The nanobody covered a surface of the DUF4367 domain-containing protein from Brevibacillus that was formed largely by loops, with exposed backbone and nonpolar side chains among scattered charges.

Target sequence: MWYSSWMLTVLMIGYTGWGGDTANSLRGEQHTQVIQNELKIRSVKELTNESQAIIHATALESINEQATDRSVQGRRVVKYTQTFQVKTTLKGNIGSQVRIIFYGLEPKPVARDPLNLQYPGALGDGEYFLFLKKLDSNSYTTVDKWQGIYPIFGGRTVALEGQGISELNGLTPNQMIDKIKQITRQ

Starting nanobody: QVQLVESGGGLVQPGGSLRLSCVASGFTLGSFPFAVLGWFRQAPGKEREGLSRIMVFRRRKTSYSDSVKGRFTISRDNAKNTVYLQMNSLKPEDTAVYYCARGREDSLDPSDYDYWGQGTQVTVSS

Residues were numbered sequentially along each chain, not by an antibody scheme. All structures and mutational effects came from computation, with no experimental measurement. Each step modified the template, the best design up to that point.

Step 1 mutated arginine 59 to serine in CDR2, and predicted affinity decreased. Arg59 had lain against target Ile63 and Ala122 and formed a salt bridge with Glu65. Serine probably lacked the reach and charge to substitute, although the variant could not be placed reliably.

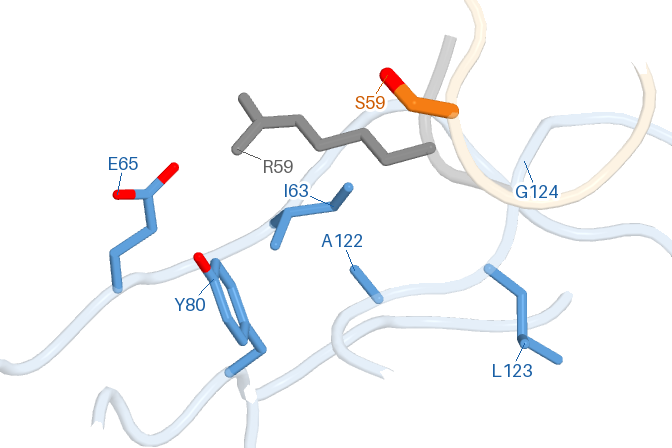
Arginine 59 (gray) to serine (orange), near target Ile63, Glu65 and Ala122 (blue). Throughout, dashed lines are the polar contacts of just the one model drawn; the text goes by what most predictions agree on, which may be fewer bonds.

Step 2, glycine 30 to alanine in CDR1 with phenylalanine 57 to arginine in CDR2, scored below the template. Gly30 had only grazed the target, whereas Phe57 had rested on target Pro151 and Phe153. Losing that ring was the likelier cause, but the variant's pose was uncertain.

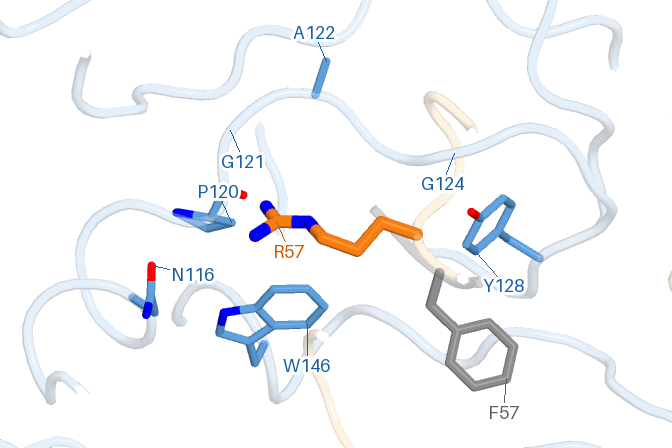
Phenylalanine 57 to arginine, overlaid on the template pose near target Gly124 and Tyr128.

Step 3 combined leucine 29 to valine, arginine 58 to glycine and glutamate 105 to aspartate, one in each CDR. Predicted affinity was essentially unchanged, and the template was retained. Arg58's hydrogen bonds to target Asn116 and Pro120 disappeared, and Gly58 took over Phe57's backbone bond to target Gly124. A new salt bridge from Asp105 to target Arg112 may have offset the losses.

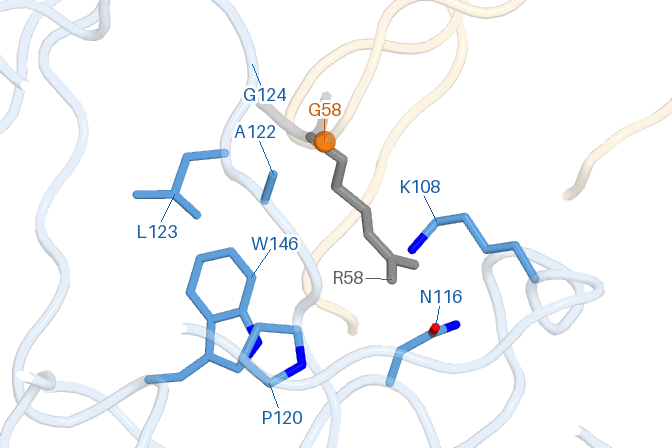
Arginine 58 to glycine, near target Asn116, Pro120 and Gly124.

In step 4, phenylalanine 57 to arginine alone was predicted to diminish binding. No dependable pose emerged, but a charged side chain presumably suited the nonpolar patch at target Pro151 and Phe153 poorly.

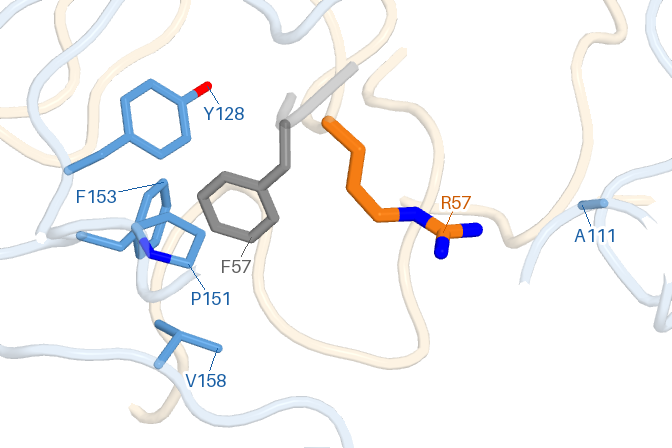
Phenylalanine 57 to arginine, overlaid on the template pose near target Pro151 and Phe153.

Step 5 mutated serine 31 to arginine and proline 33 to leucine in CDR1. Predicted affinity increased greatly, and both mutations entered the template. Ser31 had made no lasting contact, whereas Arg31 lay against target Val158 and Asn169 and hydrogen-bonded to the backbone of Ala159 and Glu161. Leu33 kept proline's contact with target Leu160 and also reached Trp146, extending the hydrophobic packing. The two contributions could not be separated.

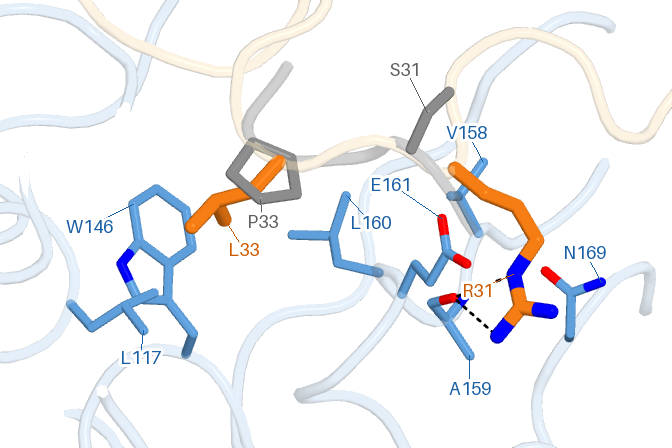
Serine 31 to arginine and proline 33 to leucine, with the old binder overlaid on the new pose, near target Trp146, Leu160 and Glu161.

Step 6, arginine 59 to isoleucine, scored below the template. Isoleucine preserved the contacts with target Ile63 and Ala122, and this template's model had no Glu65 salt bridge to lose. The pose shifted and binder Arg58 left target Asn116, but the contacts offered no clear explanation.

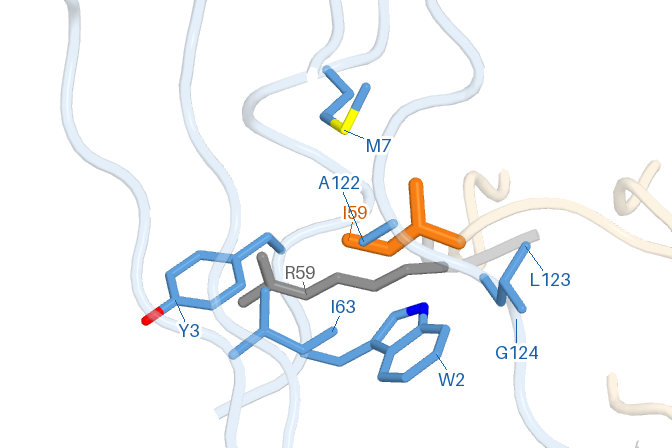
Arginine 59 to isoleucine, near target Ile63 and Ala122.

Step 7 introduced leucine 37 to alanine in CDR1, with glutamate 105 to aspartate and leucine 108 to phenylalanine in CDR3. The set was predicted to boost binding and was carried forward. The shorter Asp105 kept glutamate's salt bridge to target Arg112 and added packing against it, while positions 37 and 108 made no stable target contact. As the pose shifted, binder Thr28 reached target Phe153, and Leu33 reached target Gln163. No single mutation could be credited.

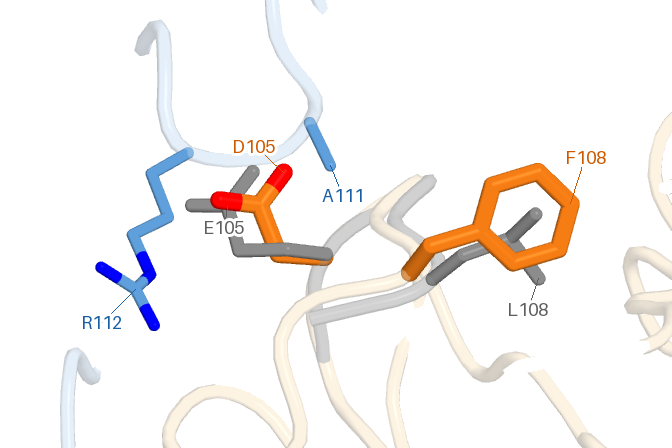
Glutamate 105 to aspartate and leucine 108 to phenylalanine, with the old binder overlaid on the new pose, near target Ala111 and Arg112.

With leucine 29 to valine, leucine 33 to glycine and arginine 58 to glycine in step 8, predicted affinity decreased sharply. Leu33 and Arg58 had both touched target Trp146, and Arg58 had hydrogen-bonded to target Asn116 and Pro120. The glycines probably removed these interactions and loosened the loops, though no reliable pose was obtained.

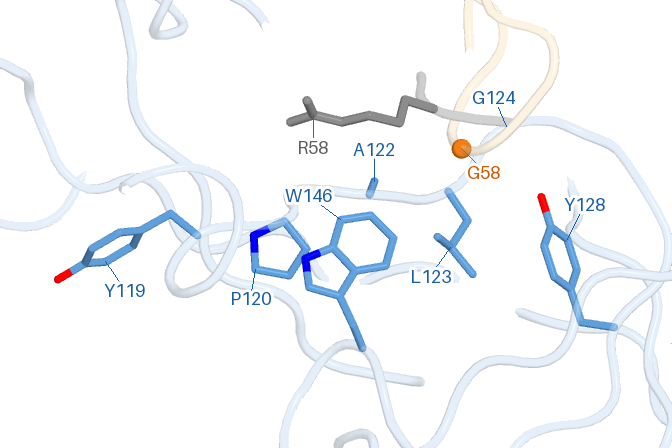
Arginine 58 to glycine, overlaid on the template pose near target Pro120 and Trp146.

Step 9 mutated arginine 59 to threonine, lysine 61 to tyrosine and tyrosine 115 to serine, and scored below the template. Thr59 still touched target Ala122 but lost the backbone bond to it, the Ile63 contact and the Glu65 salt bridge. New packing of Tyr61 against target Lys108 apparently did not compensate, and position 115 stayed off the interface.

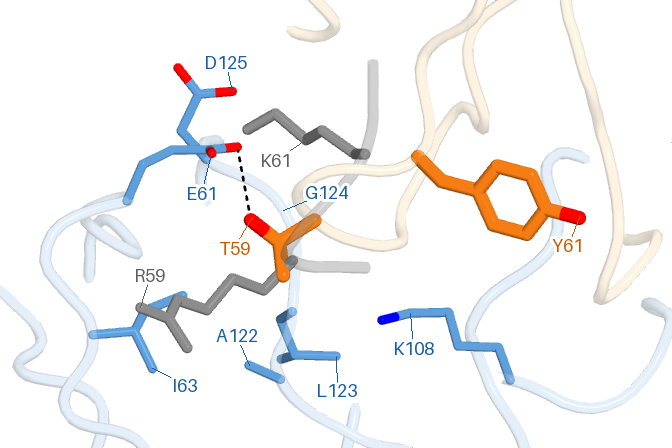
Arginine 59 to threonine and lysine 61 to tyrosine, near target Ile63, Lys108 and Ala122.

In step 10, alanine 35 to glycine in CDR1 increased predicted affinity and joined the template. Neither residue engaged the target, so the effect was probably indirect. Added backbone freedom may have permitted the shift that brought binder Phe57 against target Leu123 and binder Arg58 against target Pro120.

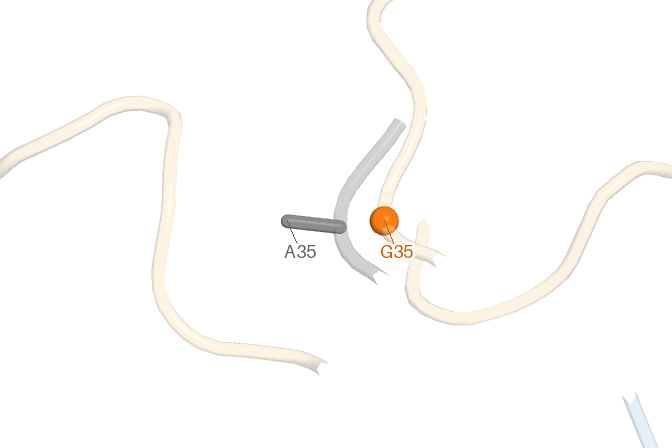
Alanine 35 to glycine, with no target residue close enough to show.

Step 11, leucine 33 to proline with arginine 59 to glycine, scored far below the template. Pro33 retained target Trp146 and Leu160 but lost Gln163, and Gly59 kept none of arginine's interactions. Binder Arg31 also lost its backbone bond to target Glu161, suggesting that both CDR1 and CDR2 were disturbed.

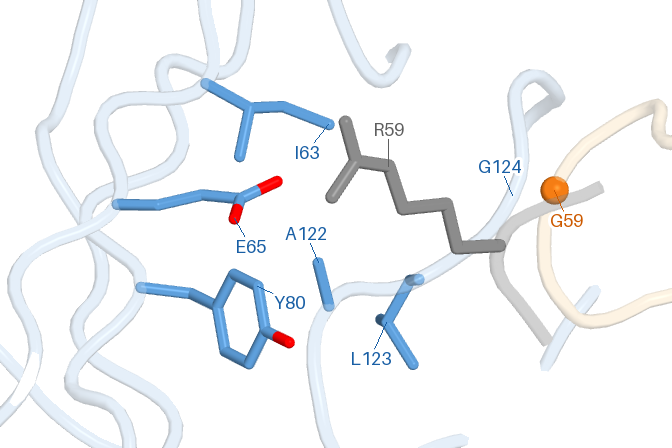
Arginine 59 to glycine, near target Ile63, Glu65 and Ala122.

Leucine 33 to isoleucine, in step 12, decreased predicted affinity. Both isomers touched target Trp146, Leu160 and Gln163, but binder Phe34, Phe57 and Arg58 lost packing against target Trp146, Leu123 and Pro120, respectively. Branching nearer the backbone may have displaced these neighbors.

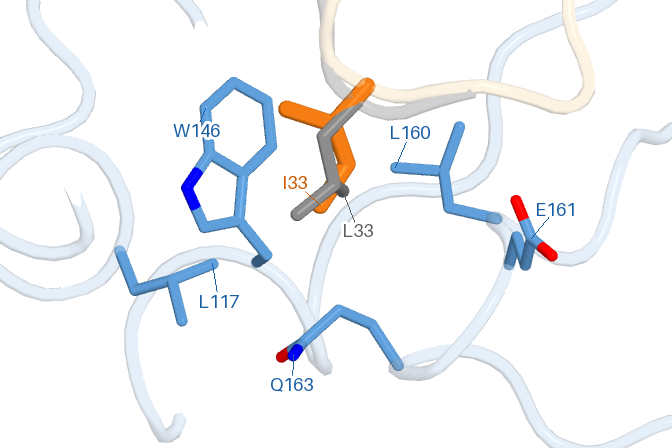
Leucine 33 to isoleucine, near target Trp146, Leu160 and Gln163.

Step 13 mutated arginine 104 to glutamate in CDR3 and was predicted to diminish binding severely. Arg104 had lain against target His31 and paired with Glu161. Glu104 paired instead with target Arg112 in a shifted pose, apparently a poor exchange for the bridge to an acidic residue that it would now repel.

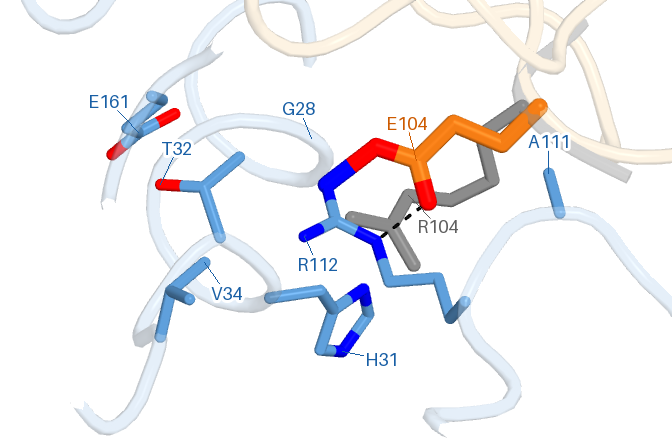
Arginine 104 to glutamate, near target His31, Arg112 and Glu161.

Step 14 combined arginine 59 to glycine, arginine 104 to tryptophan and aspartate 105 to glutamate, and predicted affinity decreased steeply. Their respective salt bridges to target Glu65, Glu161 and Arg112 all vanished. Trp104 settled against target Trp18 and Arg112, but this packing seemingly could not replace the charge pairs.

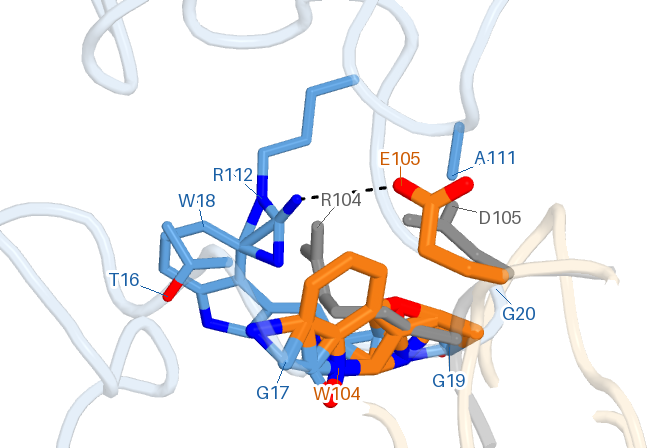
Arginine 104 to tryptophan and aspartate 105 to glutamate, with the old binder overlaid on the new pose, near target Trp18 and Arg112.

In step 15, leucine 33 to lysine scored far below the template. Lys33 touched target Trp146 but lost Leu160 and Gln163, and binder Thr28 left target Phe153. A charge was probably costly in this largely hydrophobic site.

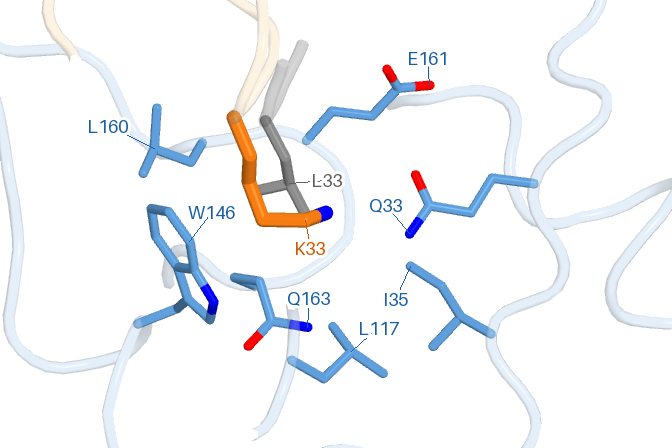
Leucine 33 to lysine, near target Trp146, Leu160 and Gln163.

The best design came from step 10 and scored far above the starting nanobody, with a confidently modelled interface. Its mutations were to Arg31, Leu33, Gly35, Ala37, Asp105 and Phe108.

Final sequence: QVQLVESGGGLVQPGGSLRLSCVASGFTLGRFLFGVAGWFRQAPGKEREGLSRIMVFRRRKTSYSDSVKGRFTISRDNAKNTVYLQMNSLKPEDTAVYYCARGRDDSFDPSDYDYWGQGTQVTVSS

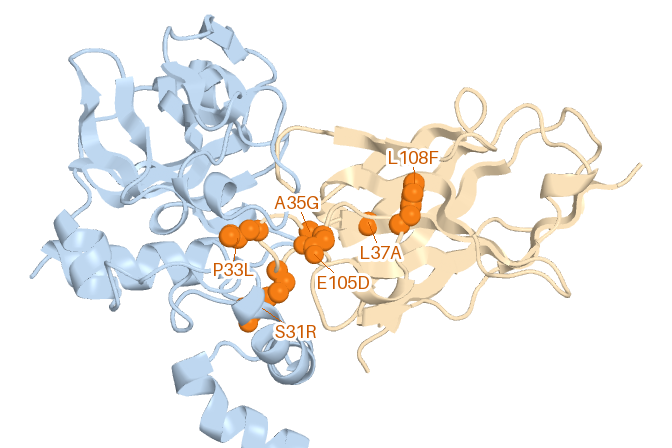
The final complex, with the target pale blue, the binder pale orange and the mutated side chains as orange spheres.

Overall, the predictions favored a hydrophobic center, with binder Leu33 against target Trp146 and Leu160, and the aromatic Phe57 against target Pro151 and Phe153. Around it they favored complementary charges, with binder Arg59, Arg104 and Asp105 facing target Glu65, Glu161 and Arg112, respectively. Binder Arg31 and Arg58 added hydrogen bonds to the target backbone, although neither was tested alone, and glycine at position 35 appeared to help indirectly. The predictions disfavored a positive charge at binder position 33 or 57, isoleucine at 33, shorter uncharged side chains at 59, and charge reversal at 104.